Substitutions in a nanobody designed against a bacterial ubiquitin Mut7-C domain-containing protein

Target, ubiquitin Mut7-C domain-containing protein: MKLTVKCFATLMPLTPPGGSLEFHGTDVCDLLRQLSIPESEARIIFVNGIGVEKDALLHDGDRVGIFPPVGGG

Starting nanobody, numbered sequentially rather than by an antibody scheme: QVQLVESGGGLVQAGDSLRLSCAASGRTSSILLMAWFRQAPGKEREFVAAILPAYGVTYYADSVRGRFTISKDNAKNTVNLRMNSLKSEDTAIYYCAAREGNLVGNLADEDFYDYWGQGTQVTVSS

This is the structural model for those sequences.
Amino acid sequence: MKLTVKCFATLMPLTPPGGSLEFHGTDVCDLLRQLSIPESEARIIFVNGIGVEKDALLHDGDRVGIFPPVGGG
Amino acid sequence: QVQLVESGGGLVQAGDSLRLSCAASGRTSSILLMAWFRQAPGKEREFVAAILPAYGVTYYADSVRGRFTISKDNAKNTVNLRMNSLKSEDTAIYYCAAREGNLVGNLADEDFYDYWGQGTQVTVSS
Repeated sequence: MKLTVKCFATLMPLTPPGGSLEFHGTDVCDLLRQLSIPESEARIIFVNGIGVEKDALLHDGDRVGIFPPVGGG
Repeated sequence: QVQLVESGGGLVQAGDSLRLSCAASGRTSSILLMAWFRQAPGKEREFVAAILPAYGVTYYADSVRGRFTISKDNAKNTVNLRMNSLKSEDTAIYYCAAREGNLVGNLADEDFYDYWGQGTQVTVSS
């Protein structure tokens, strides 16, 4: 399936080139694995403007934003 | 708890610009998202814009995209809404809202937010 993915802050270098990704999994955890993002580095996940847990299913055409933890507290 | 205080409302003419501010106070370190909603007379409260202050990432309702800008002020715990090219249909009470804890859910839903200000009136005359 095809996803639009944007990673933010310290994760920005892991954003797919052109923002598009051919995704080979089923859920957000699988996406993080494909992008080589440790689960501990993904604090906030948005899918199509809706905040989700990491077990949320992904579908073709989804827009995904991934945000790392910020600050120490 | 968290208190939100809106300011900057007033009467302006169509085509004018106006800047609203929302000052957050209290236990603000847990706030993850701040937003503006508005309620026109006889209508339901609707989402206008939101910001993730820690990241500077913004979201807009289609009706205001390109005209309104939500931003974090250099002042701590303050979020602004700059409204350009105002129209009579922008007339409403504007409310500041904040969400803490987590962001699981729809940021455009009013029940997503934990804290609300009392509102500031914006009136756009022709």

All structures and binding effects described here were computed, and none was measured.

1. L107T replaced a CDR3 leucine that grazed target Phe46 and Gly49. Predicted affinity was essentially unchanged, and the starting design remained the parent. Thr107 rested against Phe46, suggesting that this loosely engaged position could accommodate a smaller, more polar side chain.

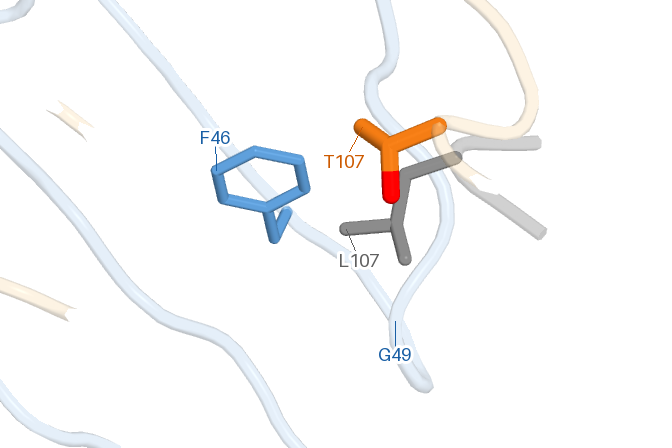
L107T beside target Phe46 and Gly49, with the old side chain gray, the new one orange and target residues blue. In every panel, a dashed line is a polar contact in that particular model; the discussion ignores those that don't recur across predictions.

2. L52A/L103I/N106Y altered CDR2 Leu52, which contacted target Phe67, and two CDR3 residues: Leu103, on target Ile44 and Phe46, and Asn106, on target Ile50. The design came out far behind in the prediction. It had no reliable binding geometry. Shortening Leu52 may have removed useful nonpolar contact, but the three effects could not be separated.

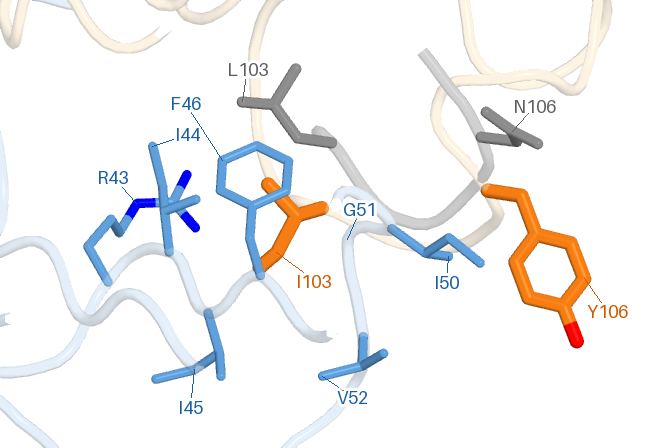
L103I and N106Y near target Ile44, Phe46 and Ile50.

3. G105Q added a side chain to a CDR3 glycine whose backbone hydrogen-bonded to that of target Gly51. Predicted affinity fell sharply. The nanobody could no longer be placed with confidence, perhaps because such closely paired backbones leave little room for a side chain.

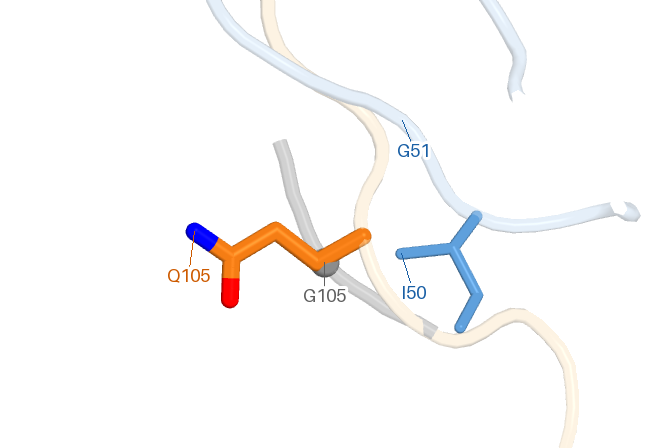
G105Q laid onto the parent's pose, with target Ile50 and Gly51.

4. L32I/L52F/V104A changed CDR1 Leu32, which brushed target Arg43; Leu52, on target Phe67; and CDR3 Val104, on target Val52 and Glu53. The result was a large predicted loss. The new contacts were uncertain, leaving crowding by Phe52 and reduced packing by Ala104 as possible causes.

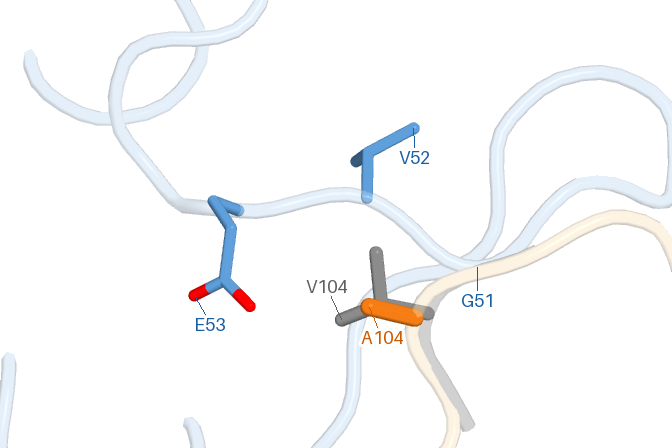
V104A with target Gly51, Val52 and Glu53.

5. L52D put aspartate where the binder's leucine lay against target Phe67. It was predicted to destabilize the complex severely. No dependable pose emerged. A charged carboxylate is costly to remove from water and probably made a poor partner for the nonpolar ring.

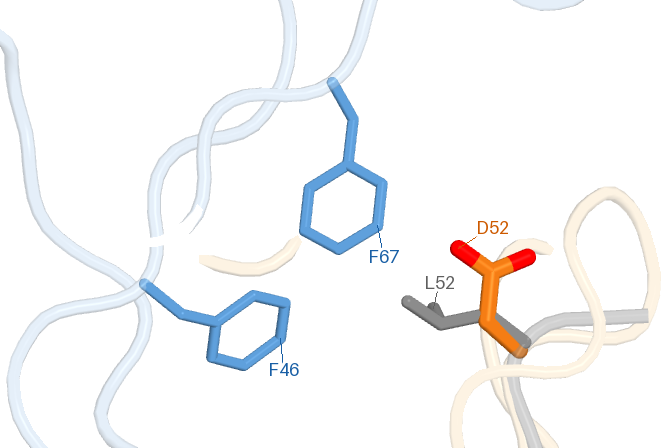
L52D with target Phe46 and Phe67.

6. L52F/A54V/V104L enlarged three nonpolar binder residues: Leu52 on target Phe67, CDR2 Ala54 on target Val70, and Val104 on target Val52 and Glu53. The design was inferior by the score. Its binding mode was unresolved, and the extra bulk may have fitted poorly at any of these sites.

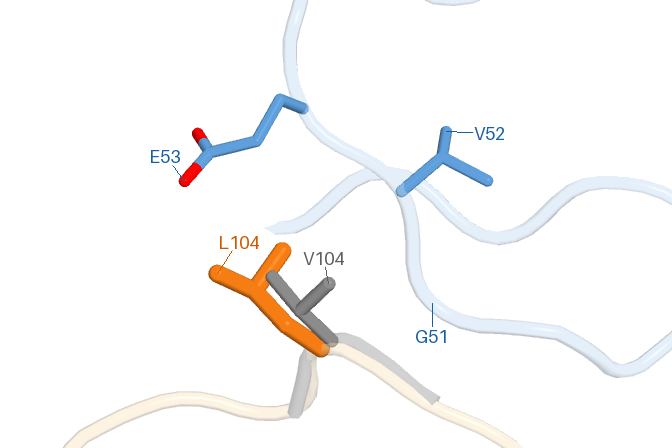
V104L with target Gly51, Val52 and Glu53.

7. L103F/V104K/A108S was confined to CDR3. Leu103 had contacted target Ile44 and Phe46, Val104 had met target Val52 and Glu53, and Ala108 had no persistent partner. Predicted affinity fell. Lysine could in principle pair with Glu53, but the modelled complex was too uncertain to show this or to explain the loss.

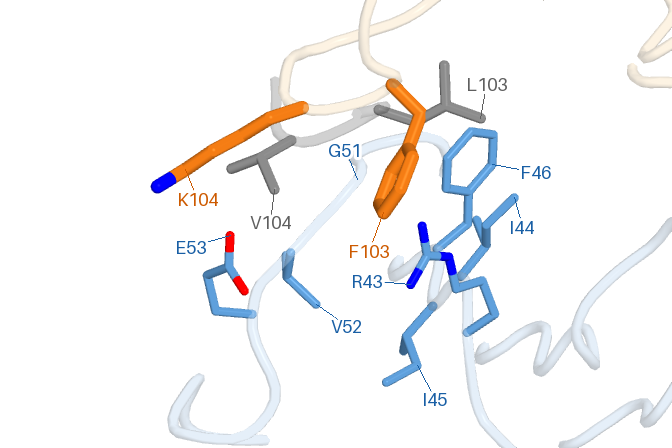
L103F and V104K near target Ile44, Phe46, Val52 and Glu53.

8. L33I exchanged a CDR1 leucine that had no lasting contact with the target for its isomer. This design came out ahead in the prediction and became the parent. Ile33 also lacked a consistent partner, so contacts did not explain the gain. Its branching near the backbone may have favored a useful loop conformation.

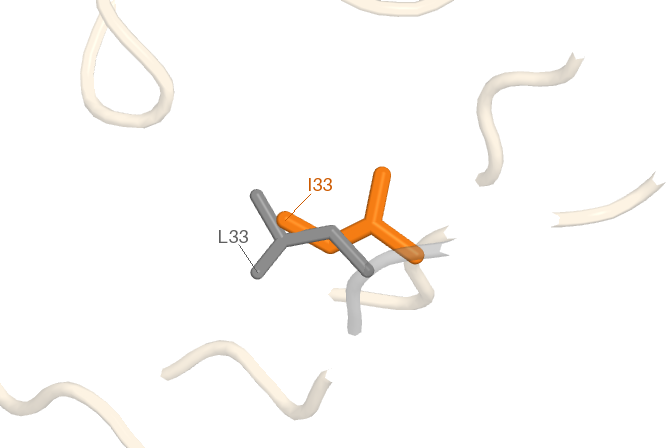
L33I, with no target residue close enough to be drawn.

9. V57A/N102F/N106P changed CDR2 Val57, which contacted target Phe8 and Phe67; CDR3 Asn102, which had no regular partner; and Asn106, on target Ile50. Predicted affinity rose, and all three substitutions were carried forward. Ala57 kept both aromatic contacts, Phe102 lay against target Ile44, Phe46 and Gly51, and Pro106 only skimmed target Gly49 and Ile50. Elsewhere, binder Leu32, Ile33 and Tyr55 gained contacts with target Ile44, Phe46 and Phe8, respectively. Binder Ala54 and Leu103 drew away from target Val70 and Ile44, and the backbone of binder Gly101 lost its hydrogen bond to target Arg43. Covering a hydrophobic patch with the new ring plausibly helped, although this design did not isolate that effect.

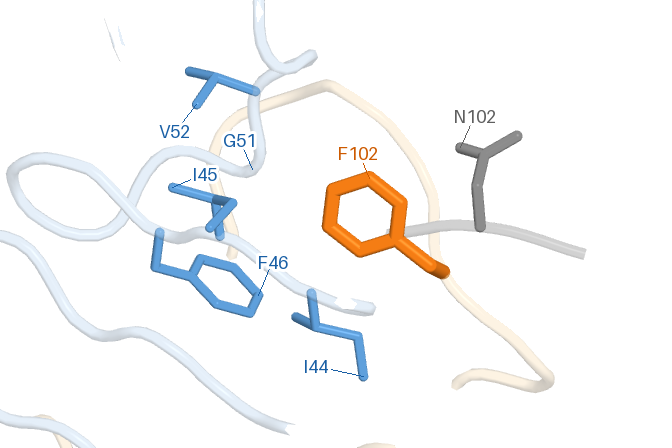
N102F with target Ile44, Phe46 and Gly51.

10. L107I modified a leucine that now sat against target Phe46 and Gly49 and shared a backbone hydrogen bond with Gly49. The prediction was about level with that for the parent, which was retained. Ile107 preserved these interactions, and binder Tyr59 gained contact with Phe46. A similarly sized aliphatic side chain apparently served equally well.

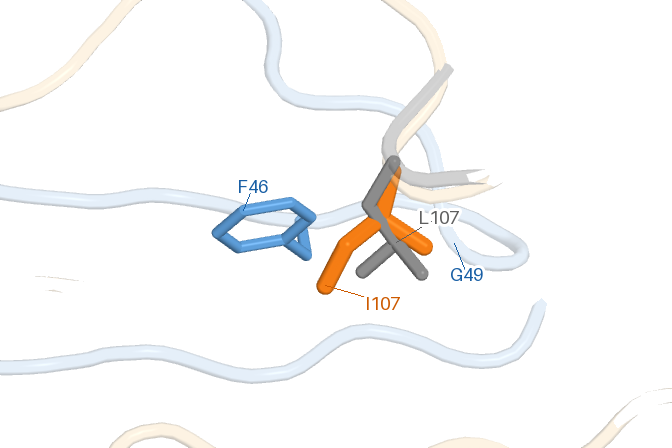
L107I with target Phe46 and Gly49.

11. A54L/Y55I/L103S replaced Ala54 and Leu103, which lightly touched target Val70 and Gly51, respectively, along with CDR2 Tyr55. The tyrosine had contacted target Phe8, Ile44, Phe67, Pro68 and Val70 and hydrogen-bonded to the Pro68 backbone. A large predicted loss followed. No binding orientation was well supported. Removal of the extensively engaged tyrosine was the likeliest cause, though the other substitutions may have contributed.

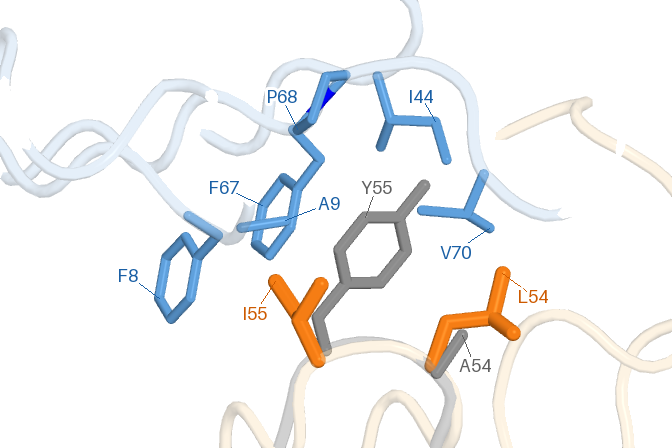
Y55I and A54L laid onto the parent's pose, near target Phe8, Phe67, Pro68 and Val70.

12. P106N restored the original asparagine in place of a proline that made only glancing contact with target Gly49 and Ile50. The reversion came out behind in the prediction. Asn106 nevertheless regained fuller contact with Ile50, suggesting that proline helped by restraining the CDR3 backbone rather than through packing.

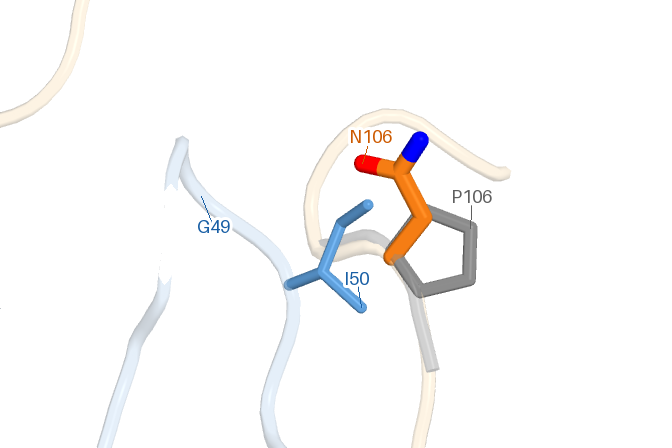
P106N with target Gly49 and Ile50.

13. Y55A removed the binder ring that lay among target Phe8, Ile44, Phe67, Pro68 and Val70, together with its hydroxyl. Predicted affinity fell steeply. The complex lacked a well-defined arrangement, consistent with Tyr55 anchoring it through packing and the hydrogen bond to Pro68.

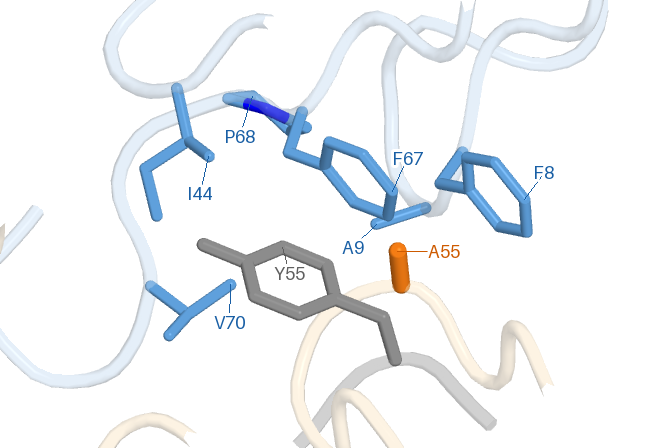
Y55A laid onto the parent's pose, near target Phe8, Phe67, Pro68 and Val70.

14. F112Y added a hydroxyl to a CDR3 ring that contacted target Phe46. The substitution was predicted to stabilize the complex and was kept in the new parent. Tyr112 still met Phe46 and showed no new hydrogen bond to the target, so the contacts left the gain unexplained. A more polar ring edge may have suited a partly exposed site.

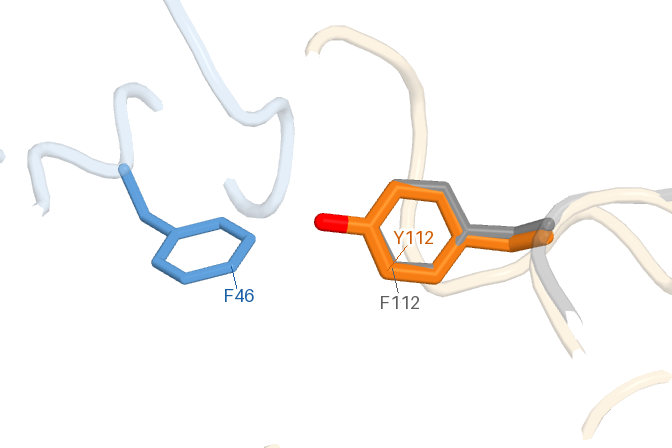
F112Y with target Phe46.

15. Y55F deleted only the hydroxyl of Tyr55, which in this parent contacted target Phe8, Ala9, Phe67, Pro68 and Val70 and hydrogen-bonded to the Pro68 backbone. The design was far inferior by the score. Even with the ring preserved, its placement was unreliable, implying that the hydrogen bond was central to the tyrosine's role.

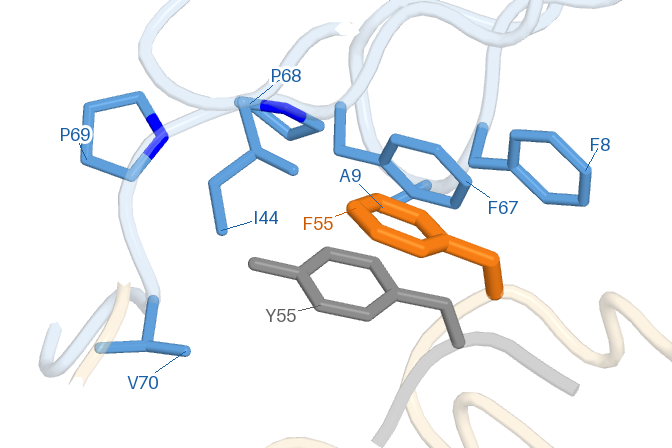
Y55F laid onto the parent's pose, near target Phe8, Ala9, Phe67 and Pro68.

16. Y55Q/V104L/G105N replaced the same tyrosine, together with Val104, on target Gly51, Val52 and Glu53, and Gly105, the backbone partner of Gly51. The design came out far behind in the prediction. Its contacts could not be assigned. Glutamine can hydrogen-bond but lacks tyrosine's ring and reach, and Asn105 may have disturbed the backbone pairing; both explanations fit the earlier single substitutions.

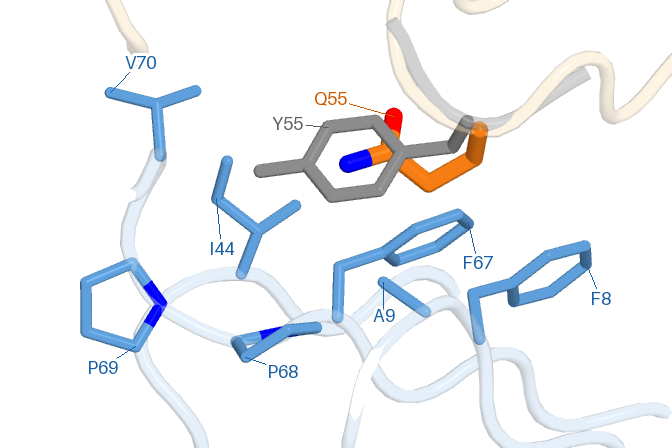
Y55Q laid onto the parent's pose, near target Phe8, Phe67, Pro68 and Val70.

17. L107T was repeated, this time with Leu107 seated against target Phe46 and Gly49 and paired with the Gly49 backbone. Predicted affinity fell greatly. No trustworthy pose was obtained. The contrast with the neutral result in design 1 suggested that the position, once more closely engaged, needed a larger, nonpolar side chain such as leucine or isoleucine.

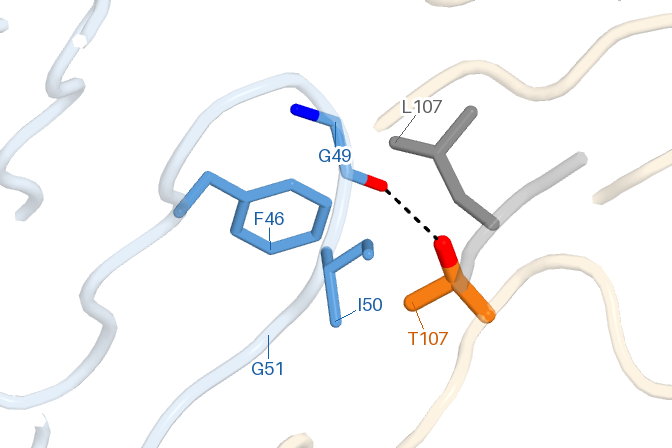
L107T with target Phe46, Gly49, Ile50 and Gly51.

18. Y59M replaced a CDR2 tyrosine that rested on target Gly49. This gave a predicted loss, and the parent was retained. Met59 scarcely reached Gly49, and binder Tyr112 lost its contact with target Phe46. The flat, rigid ring probably covered the glycine and supported neighboring packing better than a flexible chain could.

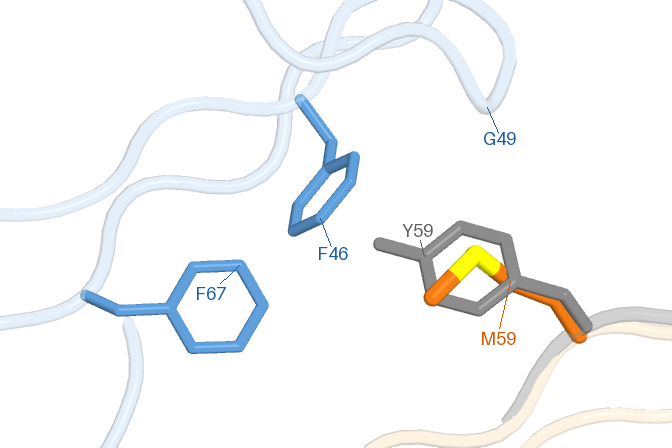
Y59M with target Phe46, Gly49 and Phe67.

Design 14 was the best overall. It carried L33I/V57A/N102F/N106P/F112Y, came out far ahead of the starting nanobody in the prediction, and had a confidently modelled interface.

Final sequence: QVQLVESGGGLVQAGDSLRLSCAASGRTSSILIMAWFRQAPGKEREFVAAILPAYGATYYADSVRGRFTISKDNAKNTVNLRMNSLKSEDTAIYYCAAREGFLVGPLADEDYYDYWGQGTQVTVSS

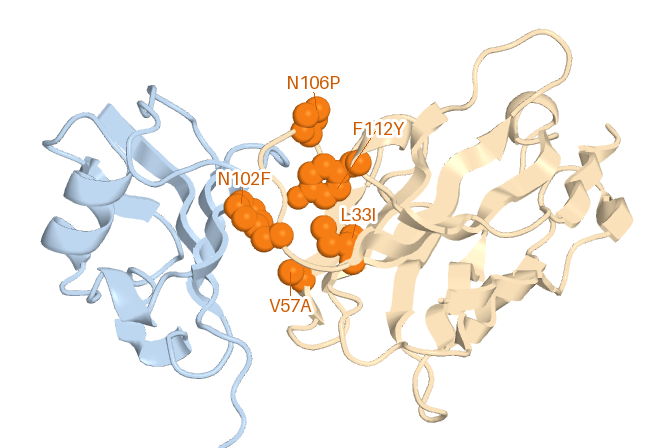
The final complex, with the target pale blue, the binder pale orange and side chains that differ from the start as orange spheres.

The predictions favored a binder that covered the target's hydrophobic strand residues and hydrogen-bonded to its loop backbones. In CDR2, this meant tyrosine at 55, with its ring against target Phe8 and Phe67 and its hydroxyl bonded to Pro68. It was supported by nonpolar Leu52 and small Ala57 on target Phe67, and by aromatic Tyr59 on target Gly49. The target's Ile44 and Phe46 patch was covered by the binder's aliphatic Leu32, Ile33 and Leu107 and aromatic Phe102 and Tyr112. Along target Gly49 to Glu53, the favored CDR3 combined Val104 for packing, Gly105 and Leu107 for backbone hydrogen bonds, and Pro106, probably for rigidity.

The predictions disfavored every tested replacement of binder Tyr55, even phenylalanine, as well as aspartate at 52, a side chain at 105, asparagine at 106, methionine at 59, and threonine at 107 once that position was closely engaged. Designs that altered Ala54, Leu103 or Val104 also fell behind, but always carried several substitutions, so those individual preferences remained uncertain.